The target is a bacterial lipid kinase of the diacylglycerol kinase family, and the sequence used here may represent a single domain of it. Its site is largely helical and bordered by loops, with a mixture of aliphatic, aromatic and basic side chains. The binder is a helical miniprotein of 76 residues. All structures and binding effects described here are model predictions, not experimental findings.

Target sequence: MNASLIVNPAAGNKAYRSIYHIETLIRKKASLTTFITQKKGDAFQFAKDLSGSDLIIVAGGDGTFNEVINGLHSSSGGSRHDVPLAFIPLGTTNVLAKELRIPERVDKAVELALTGTPRKISLGRINGWCFASMAGIGFDAETVLRVKNNLVKKISGKAAHVTAGLRVLSSYDPPLIRIKSSEKEFSGYTVVIGNNSNYGGYFSVTPDASITEPLLDVCVYSGRTRKDLLRFILGVIRERHLHFSDVVYFKTTALDVSSSGTVHVQVDGDYLGTLPVKVDVVKDAVNLIWPSDNHYPVL

Starting binder sequence: SPNKVTVEDLKEVKEILRRKFIENGLDTKELDEHLDAVIEKAEDKADDDEVDDDDIVEKGFQVVGQTIILIFHNLQ

Backbone model:
């Protein structure tokens, strides 16, 4: 078995210490070629150029994983995304690994990579960029933009986080967002597009989303005011937002999202840009190794 | 507003958020202070318009700020 390891040594405190250990464990069962990233975009390019692998292993944070899945879908061969893909979470937060229940202990994650059964998963795709969990449009994306620019992280302490949230709300005057899916049109001020039901392991805006189904779940909120936004957020925390009369929820394979104003978009926690966007689902996009869920009723 | 949040709903939010903070090793002191202030203010108001009050809404967004801390703690 020929394994290819794409590793980001800068993903977290333990990444540099773990590479040799990871390679040692893999080499017990596989021939190994290692690709070490040095800058943003390397994991994408390594995945795009890969050939002859029986197993692809990504060791890094969520961003490294997202680069690899997109690199695999950019290859001209068309079948490289069928090769089993495994994830060893080396980041400090590992939000995606938590959503997928992938072990954070390196030895357990490597064991899963070498012995686990791959299963096909669907991906969302937004303006050509594949995503595993969700796309957020509006308030959610504007908050992500501020964090990505490191403004909030440079201001240490809990007060800085509250201040950043309040600044977003002080200018909250959202433009109308238009959603077109098939023959139907919807309008709102916050849109979440889910491929998976587990949003960062905390809250579920699209609870009926399944990464194994070739459908995207769309939650459209039509409340415009700060009070409305607060009610929606509290509703999401309580998992009752789908009962609200100003929430529309549907499944689709494709949608177009636009606005006459400037509206920000985030994808899997990274800032993407502004509307308009075209979004679709990519069926059987990745052959992922993740924990088997043998949930059988106990007699 | 058609989608009102009651005092009982706020108490449920407190229980959910406290559990998630504890599970992630986060201190709950500021969370409790903000939620208790929102709940107390809502209990002082007449009836079922608790989330509509501008003062309650501003205190409620302090709770949203604590929720953002939870999310970004796990992004680090």
């Amino acid at each position: 078995m020929n394994a290819s390891l794409i590793v980001n040594p800068a993903a977290g405190n333990k990444a540099y210490r773990s590479i040799y250990h990871i390679e040692t464990l893999i080499r017990k069962k596989a021939s190994l070629t290692t690709f070490i990233t040095q800058k943003k975009g390397d994991a994408f390019q390594f995945a795009k150029d890969l050939s002859g692998s029986d197993l692809i292993i990504v060791a890094g944070g969520d961003g490294t994983f997202n680069e690899v899945i997109n690199g695999l879908h950019s290859s001209s061969g068309g079948s490289r995304h069928d090769v089993p893909l495994a994830f060893i979470p080396l980041g400090t937060t590992n939000v995606l690994a938590k959503e997928l229940r992938i072990p954070e202990r390196v030895d357990k994650a490597v064991e899963l990579a070498l012995t686990g059964t791959p299963r096909k998963i669907s991906l969302g795709r937004i303006n050509g960029w594949c995503f595993a969990s969700m796309a957020g449009i509006g308030f959610d994306a504007e908050t992500v933009l501020r964090v990505k620019n490191n403004l909030v992280k440079k201001i240490s302490g809990k007060a800085a986080h509250v201040t950043a949230g309040l600044r977003v709300l002080s200018s909250y005057d959202p433009p109308l967002i238009r959603i077109k899916s098939s023959e139907k049109e919807f309008s709102g001020y916050t849109v979440v597009i889910g491929n998976n039901s587990n949003y960062g392991g905390y809250f579920s805006v699209t609870p009926d989303a399944s990464i194994t189904e070739p459908l995207l779940d769309v939650c459209v909120y039509s409340g415009r005011t700060r009070k409305d936004l607060l009610r929606f957020i509290l509703g999401v925390i309580r998992e009752r937002h789908l009962h609200f009369s100003d929430v529309v929820y549907f499944k689709t394979t494709a949608l177009d999202v636009s606005s006459s104003g400037t509206v920000h978009v985030q994808v899997d926690g990274d800032y993407l840009g502004t509307l308009p966007v075209k979004v679709d689902v990519v069926k059987d996009a990745v052959n992922l190794i993740w924990p088997s869920d043998n949930h059988y009723p106990v007699l | 507003s058609p989608n009102k949040v009651t005092v009982e709903d706020l108490k449920e939010v407190k229980e959910i958020l406290r559990r998630k903070f504890i599970e992630n090793g986060l201190d709950t002191k500021e969370l409790d202070e903000h939620l208790d202030a929102v709940i107390e203010k809502a209990e002082d108001k007449a009836d079922d318009d608790e989330v509509d009050d501008d003062d309650i809404v501003e205190k409620g967004f302090q709770v949203v700020g604590q929720t953002i801390i939870l999310i970004f703690h796990n992004l680090q």

In the starting complex, binder helix 1 runs along target F203, L234, I237 and R238, while helix 3 meets target residues including L169, Y202, F203, K227, L230 and I233. Each mutant is built on and compared with the template, the most favorable design up to that point, beginning with the starting binder.

The first mutant combines D to L at position 9, in helix 1, with V to P at position 51, in a loop. Binder D9 forms a salt bridge with target R238, whereas V51 has no persistent contact. The pair is expected to hurt binding severely. L9 lies against target L234 and R238, P51 remains unengaged, and the binder changes position. Loss of the charge pair or a proline-constrained loop could be responsible, but the two cannot be separated.

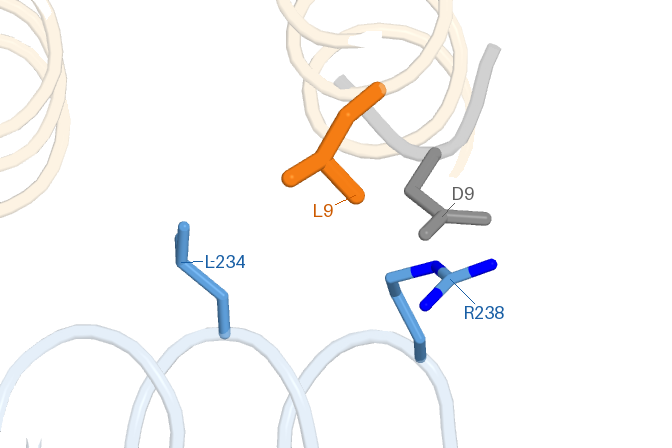
D to L at binder position 9 beside target L234 and R238, with the old side chain in gray, the new one in orange and target residues in blue. In every panel, a dashed line is a polar contact in that particular model; some don't hold up in repeat predictions, and the text doesn't count them.

The next mutant carries K to E at position 20 and F to V at position 72. In helix 1, K20 hydrogen bonds to the backbone of target Y202 and rests against target F203; F72, in helix 3, has no stable contact. These mutations are predicted to be strongly deleterious, and the complex cannot be modelled with confidence. Glutamate cannot replace lysine as a donor to a backbone carbonyl, which offers one explanation, although the smaller side chain at 72 may also matter.

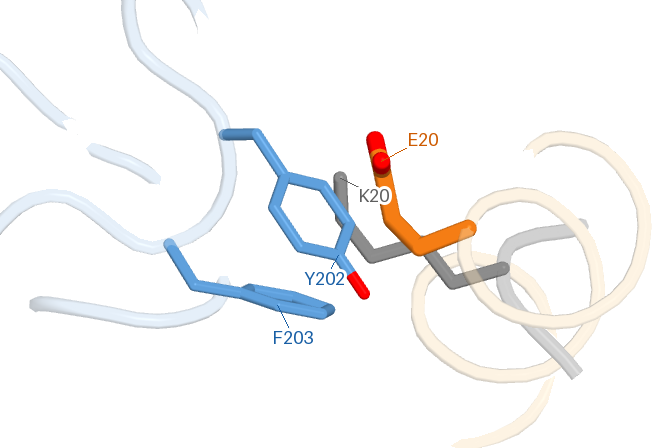
K to E at binder position 20, with target Y202 and F203.

N to H at position 3 is paired with V to D at position 57. Near the binder's amino terminus, N3 contacts target F244 and hydrogen bonds to target D246 and the S245 backbone. V57, in helix 3, touches target K227 and L230. The combination is expected to hurt. In a displaced pose, H3 meets target R231 and F244 without the former hydrogen bonds, and D57 disengages despite the lysine nearby. Either loss could account for the result.

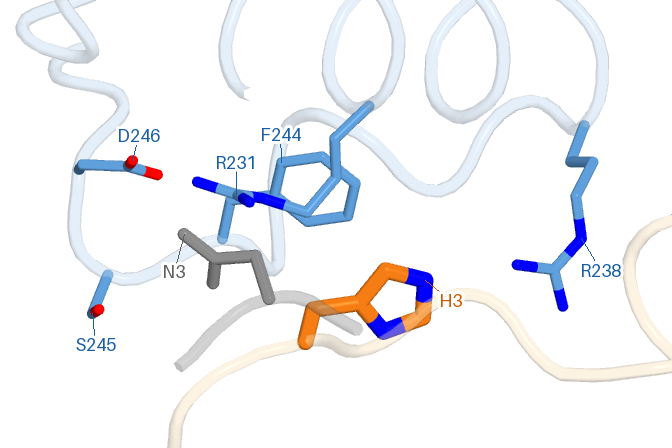
N to H at binder position 3, with target R231, R238, F244, S245 and D246.

Another mutant changes N to I at position 24, where the helix 1 asparagine only grazes target Y202. The prediction is that this is deleterious. I24 does settle against the tyrosine, and binder Q62, Q66 and I68 gain contacts with target L166, V162 and I233, respectively, but the binder moves as a whole. The added nonpolar contact may come at the expense of a better overall fit.

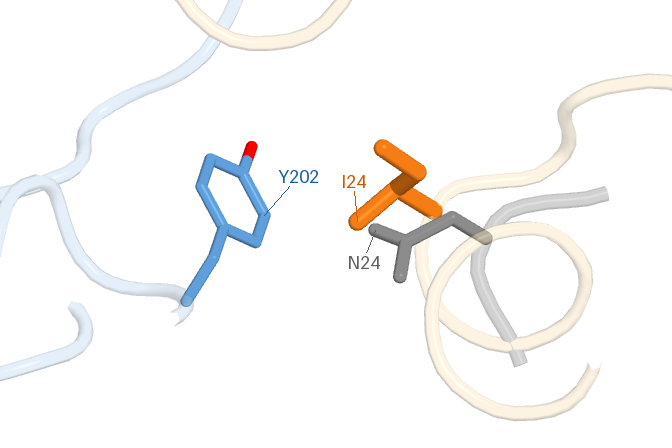
N to I at binder position 24, with target Y202.

N to Y at position 74 alters a loop residue near the binder's carboxyl terminus that lightly brushes target T93, K98 and Y202. This mutation is predicted to be neutral. Y74 leans on target T93, and binder V64 and I68 reach target L169 and T143, while binder I71 leaves target Y202 and L75 leaves target T93. The gains and losses appear to cancel, and the template is unchanged.

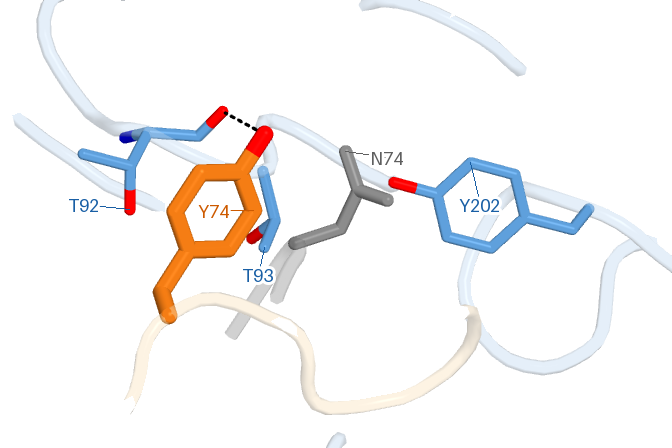
N to Y at binder position 74, with target T92, T93 and Y202 and the old binder superimposed on the new pose.

L to T at position 17 is tested together with E to F at position 30. L17, in helix 1, sits against target F203 and I237; E30, in helix 2, makes no lasting contact. Together they are expected to hurt binding. T17 scarcely reaches either hydrophobic partner, while F30 finds target K158 and binder K20 gains a salt bridge with target E239. A short, polar threonine plausibly underfills the space that leucine occupies, though a cost from F30 is not excluded.

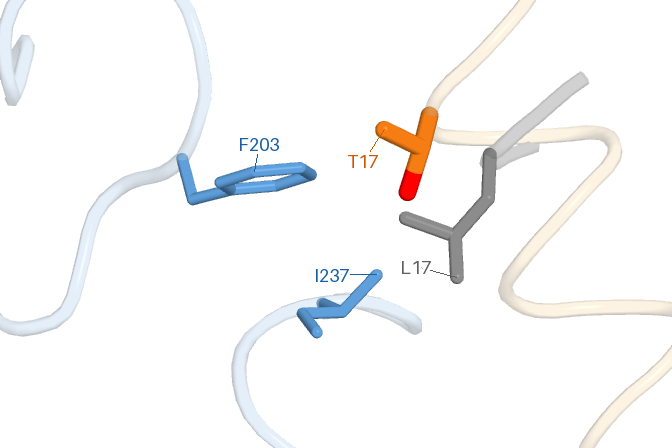
L to T at binder position 17, with target F203 and I237.

N to D at position 74 replaces the asparagine that lies loosely beside target T93, K98 and Y202. This change is predicted to be beneficial, and the mutant becomes the template. D74 contacts target T92. Elsewhere, binder N24 forms a hydrogen bond with target Y202, and binder V63 and V64 meet target L234 and L169. The I71 and L75 contacts lost with tyrosine are lost here too. A negative charge may suit the neighborhood of target K98, but no salt bridge is seen, so the benefit could instead come from the adjustments elsewhere.

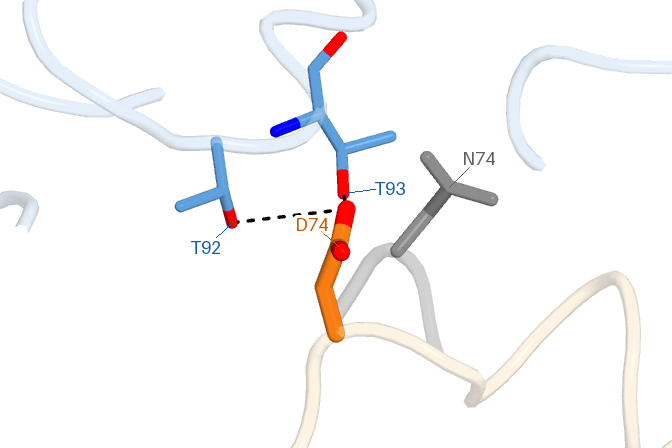
N to D at binder position 74, with target T92 and T93 and the old binder superimposed on the new pose.

N to I at position 24 is then made in this template, where N24 both contacts target Y202 and hydrogen bonds to it. Here it is expected to hurt greatly. I24 keeps only nonpolar contact with the ring, the binder reorients, binder V63 parts from target L234, and I68 parts from target V162 and G165. Isoleucine is thus disfavored in both backgrounds, and the larger penalty here may reflect the hydrogen bond it now removes.

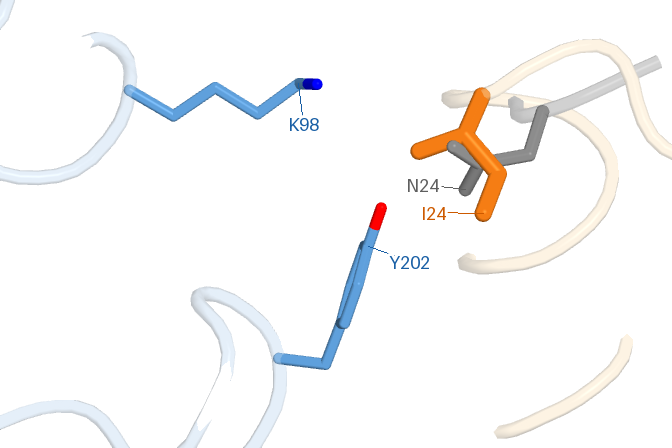
N to I at binder position 24, with target K98 and Y202.

A double mutant in helix 1 introduces L to E at position 10 and E to D at position 12. L10 has marginal contact with target L234, and E12 lies along target R238 in a salt bridge. The predicted effect is highly deleterious, with no reliable placement of the binder. A charge at position 10 might disrupt a hydrophobic environment, or the shorter acid at 12 might fail to reach its partner; this mutant alone does not distinguish them.

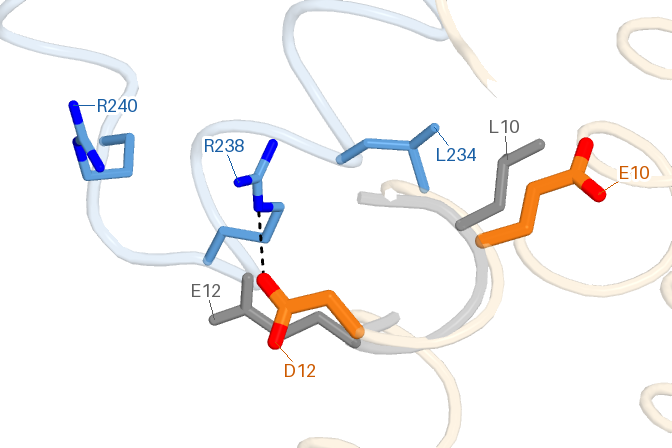
L to E at binder position 10 and E to D at position 12, with target L234, R238 and R240.

E to D at position 12 is next made alone, again shortening the side chain paired with target R238. It is expected to make essentially no difference and is not carried forward. D12 preserves both the contact and the salt bridge, presumably because arginine is flexible enough to meet either acid. This points to E10 as the main liability in the preceding mutant, perhaps because leucine supports the binder's fold as well as bordering target L234.

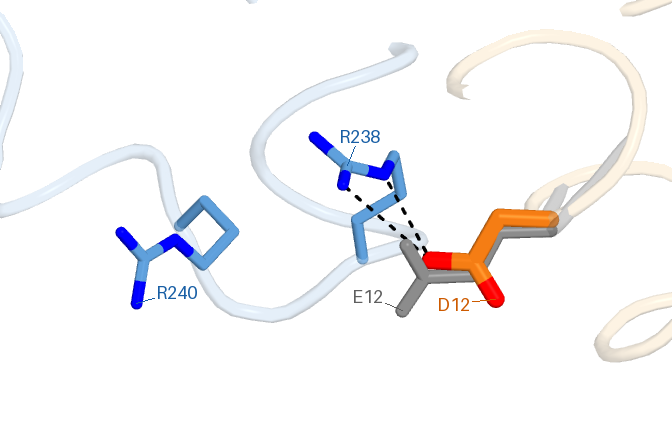
E to D at binder position 12, with target R238 and R240.

D to T at position 9 is combined with V to L at position 51. In the template, D9 is salt-bridged to target R238 and V51 has no regular partner. This pair is expected to help, and it joins D74 in the new template. T9 stays against R238 without the charge pair, while L51 reaches target K227, L230 and R231. Binder D49 also gains a salt bridge with target R231, and P2 meets target H243. The longer leucine plausibly covers L230 and the aliphatic stems of the basic residues, although neither mutation is tested alone. The salt bridge at position 9 is evidently dispensable here, so its loss need not explain the first mutant.

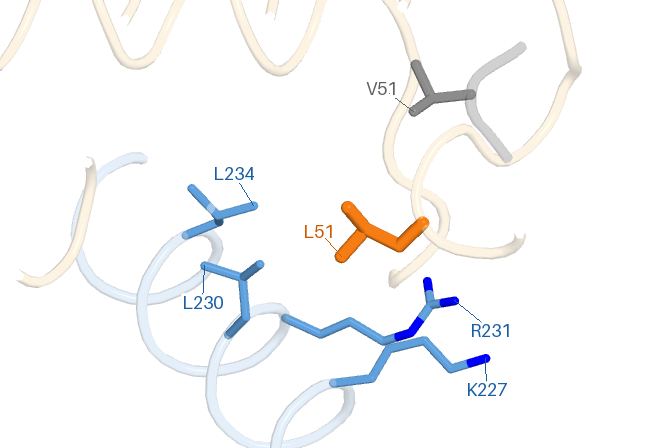
V to L at binder position 51, with target K227, L230, R231 and L234 and the old binder superimposed on the new pose.

V to I at position 57 enlarges a helix 3 side chain that now touches target K227. A deleterious effect is predicted. I57 adds contact with target L230, but binder L51 loses that same partner, and target R231 loses both its salt bridge with binder D49 and its backbone hydrogen bond with binder N3. The extra methyl group may crowd L51 and unsettle the neighboring loop.

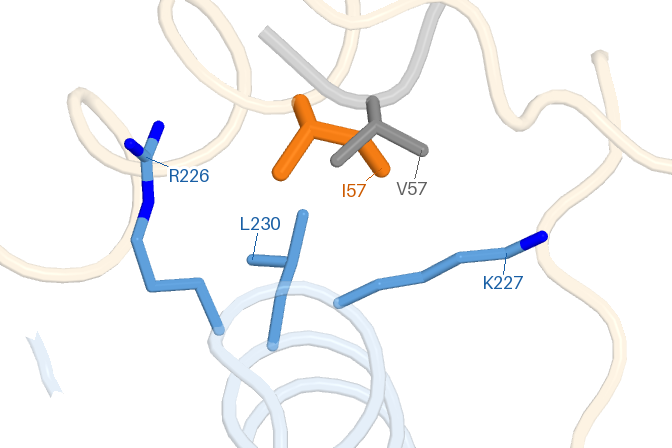
V to I at binder position 57, with target R226, K227 and L230.

V to I at position 57 is also combined with I to F at position 71, further along helix 3. The original side chains contact target K227 and F203, respectively. This mutant is expected to hurt binding substantially. I57 again reaches target L230, and F71 spans target Y202 and F203, but the binder is repositioned. Binder L51 loses target L230 and R231, and the D49 salt bridge breaks, although binder E50 pairs with target K227. Because the penalty exceeds that of I57 alone, the bulky ring probably adds a cost of its own.

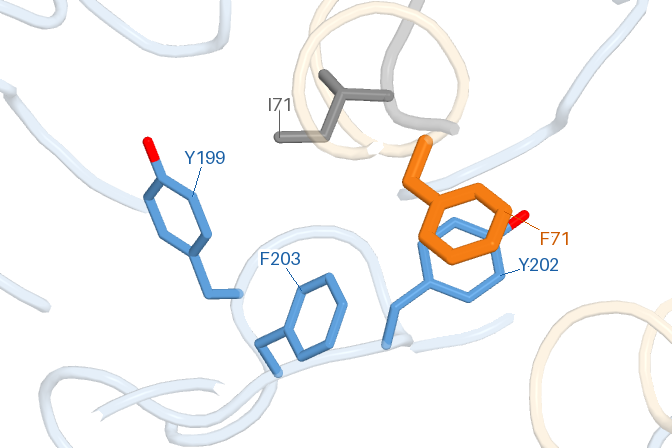
I to F at binder position 71, with target Y199, Y202 and F203.

K to F at position 59 affects a helix 3 residue with no sustained target contact. The mutation is predicted to be markedly deleterious. F59 does not engage the target either, yet the binder shifts, separating P2, K20 and D49 from target H243, F203 and R231, respectively. Direct contacts do not explain this; an effect on the binder's own helix packing is possible.

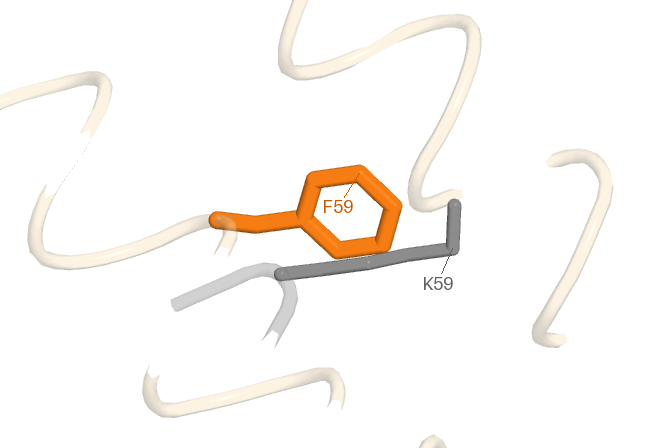
K to F at binder position 59, with no target residue close enough to be drawn.

L to F at position 17 replaces the helix 1 leucine that spans target F203 and I237. It is expected to hurt by a wide margin. F17 retains only I237, the binder moves, and binder K20 also loses target F203. The contacts of binder P2 with target H243 and N3 with target R231 disappear as well. Considered with the threonine-containing mutant, this suggests that position 17 needs a hydrophobic side chain of about leucine's size and shape.

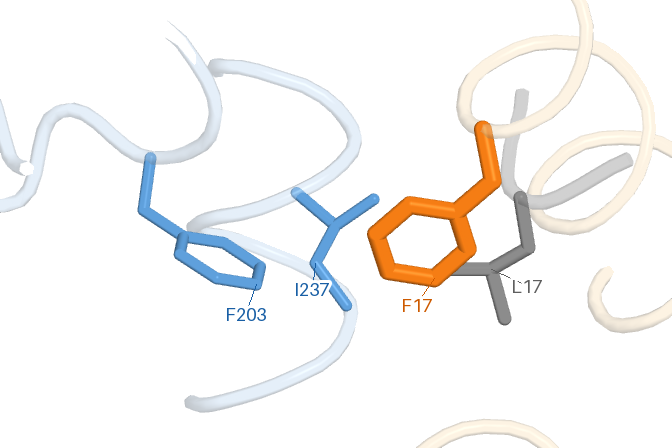
L to F at binder position 17, with target F203 and I237.

The best design overall carries D to T at position 9, V to L at position 51 and N to D at position 74. It is predicted to bind far better than the starting binder, and its interface is modelled with confidence. D74 is not among its persistent target contacts, consistent with an indirect role.

Final binder sequence: SPNKVTVETLKEVKEILRRKFIENGLDTKELDEHLDAVIEKAEDKADDDELDDDDIVEKGFQVVGQTIILIFHDLQ

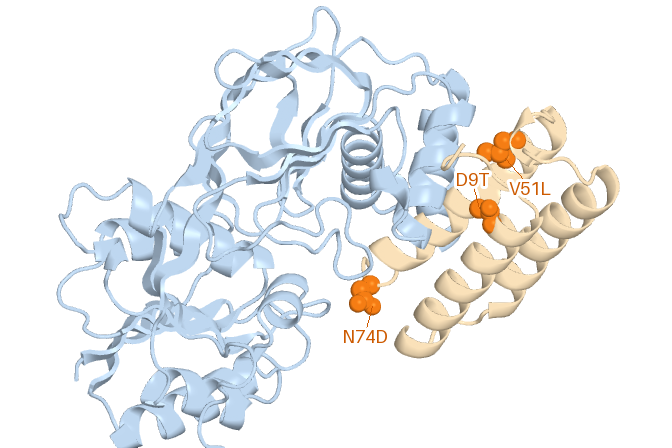
The final complex, with the target in pale blue, the binder in pale orange and side chains that differ from the start as orange spheres.

For this target, the predictions favor closely fitted aliphatic side chains over the hydrophobic surface. Binder V13, I16 and L17 cover target L234, I237 and F203, with leucine preferred at 17. Around target K227, L230 and R231, the favored arrangement is leucine at 51 (tested with threonine at 9), valine at 57 and an acid at 49. Isoleucine at 71 suits target F203. Binder F61, V64, I68, I69 and F72 extend the modelled interface across target L169, I233, H161, V162 and V144, although their individual contributions are untested.

At the margins, the predictions favor an acid of either length at 12 for target R238, asparagine at 24 beside target Y202 and aspartate at 74, and they are consistent with keeping lysine at 20 for the Y202 backbone. They argue against phenylalanine at 17, 59 or probably 71, isoleucine at 24 or 57, and probably a negative charge at 10. An added local contact is not enough in these models when the rest of the binder loses its fit.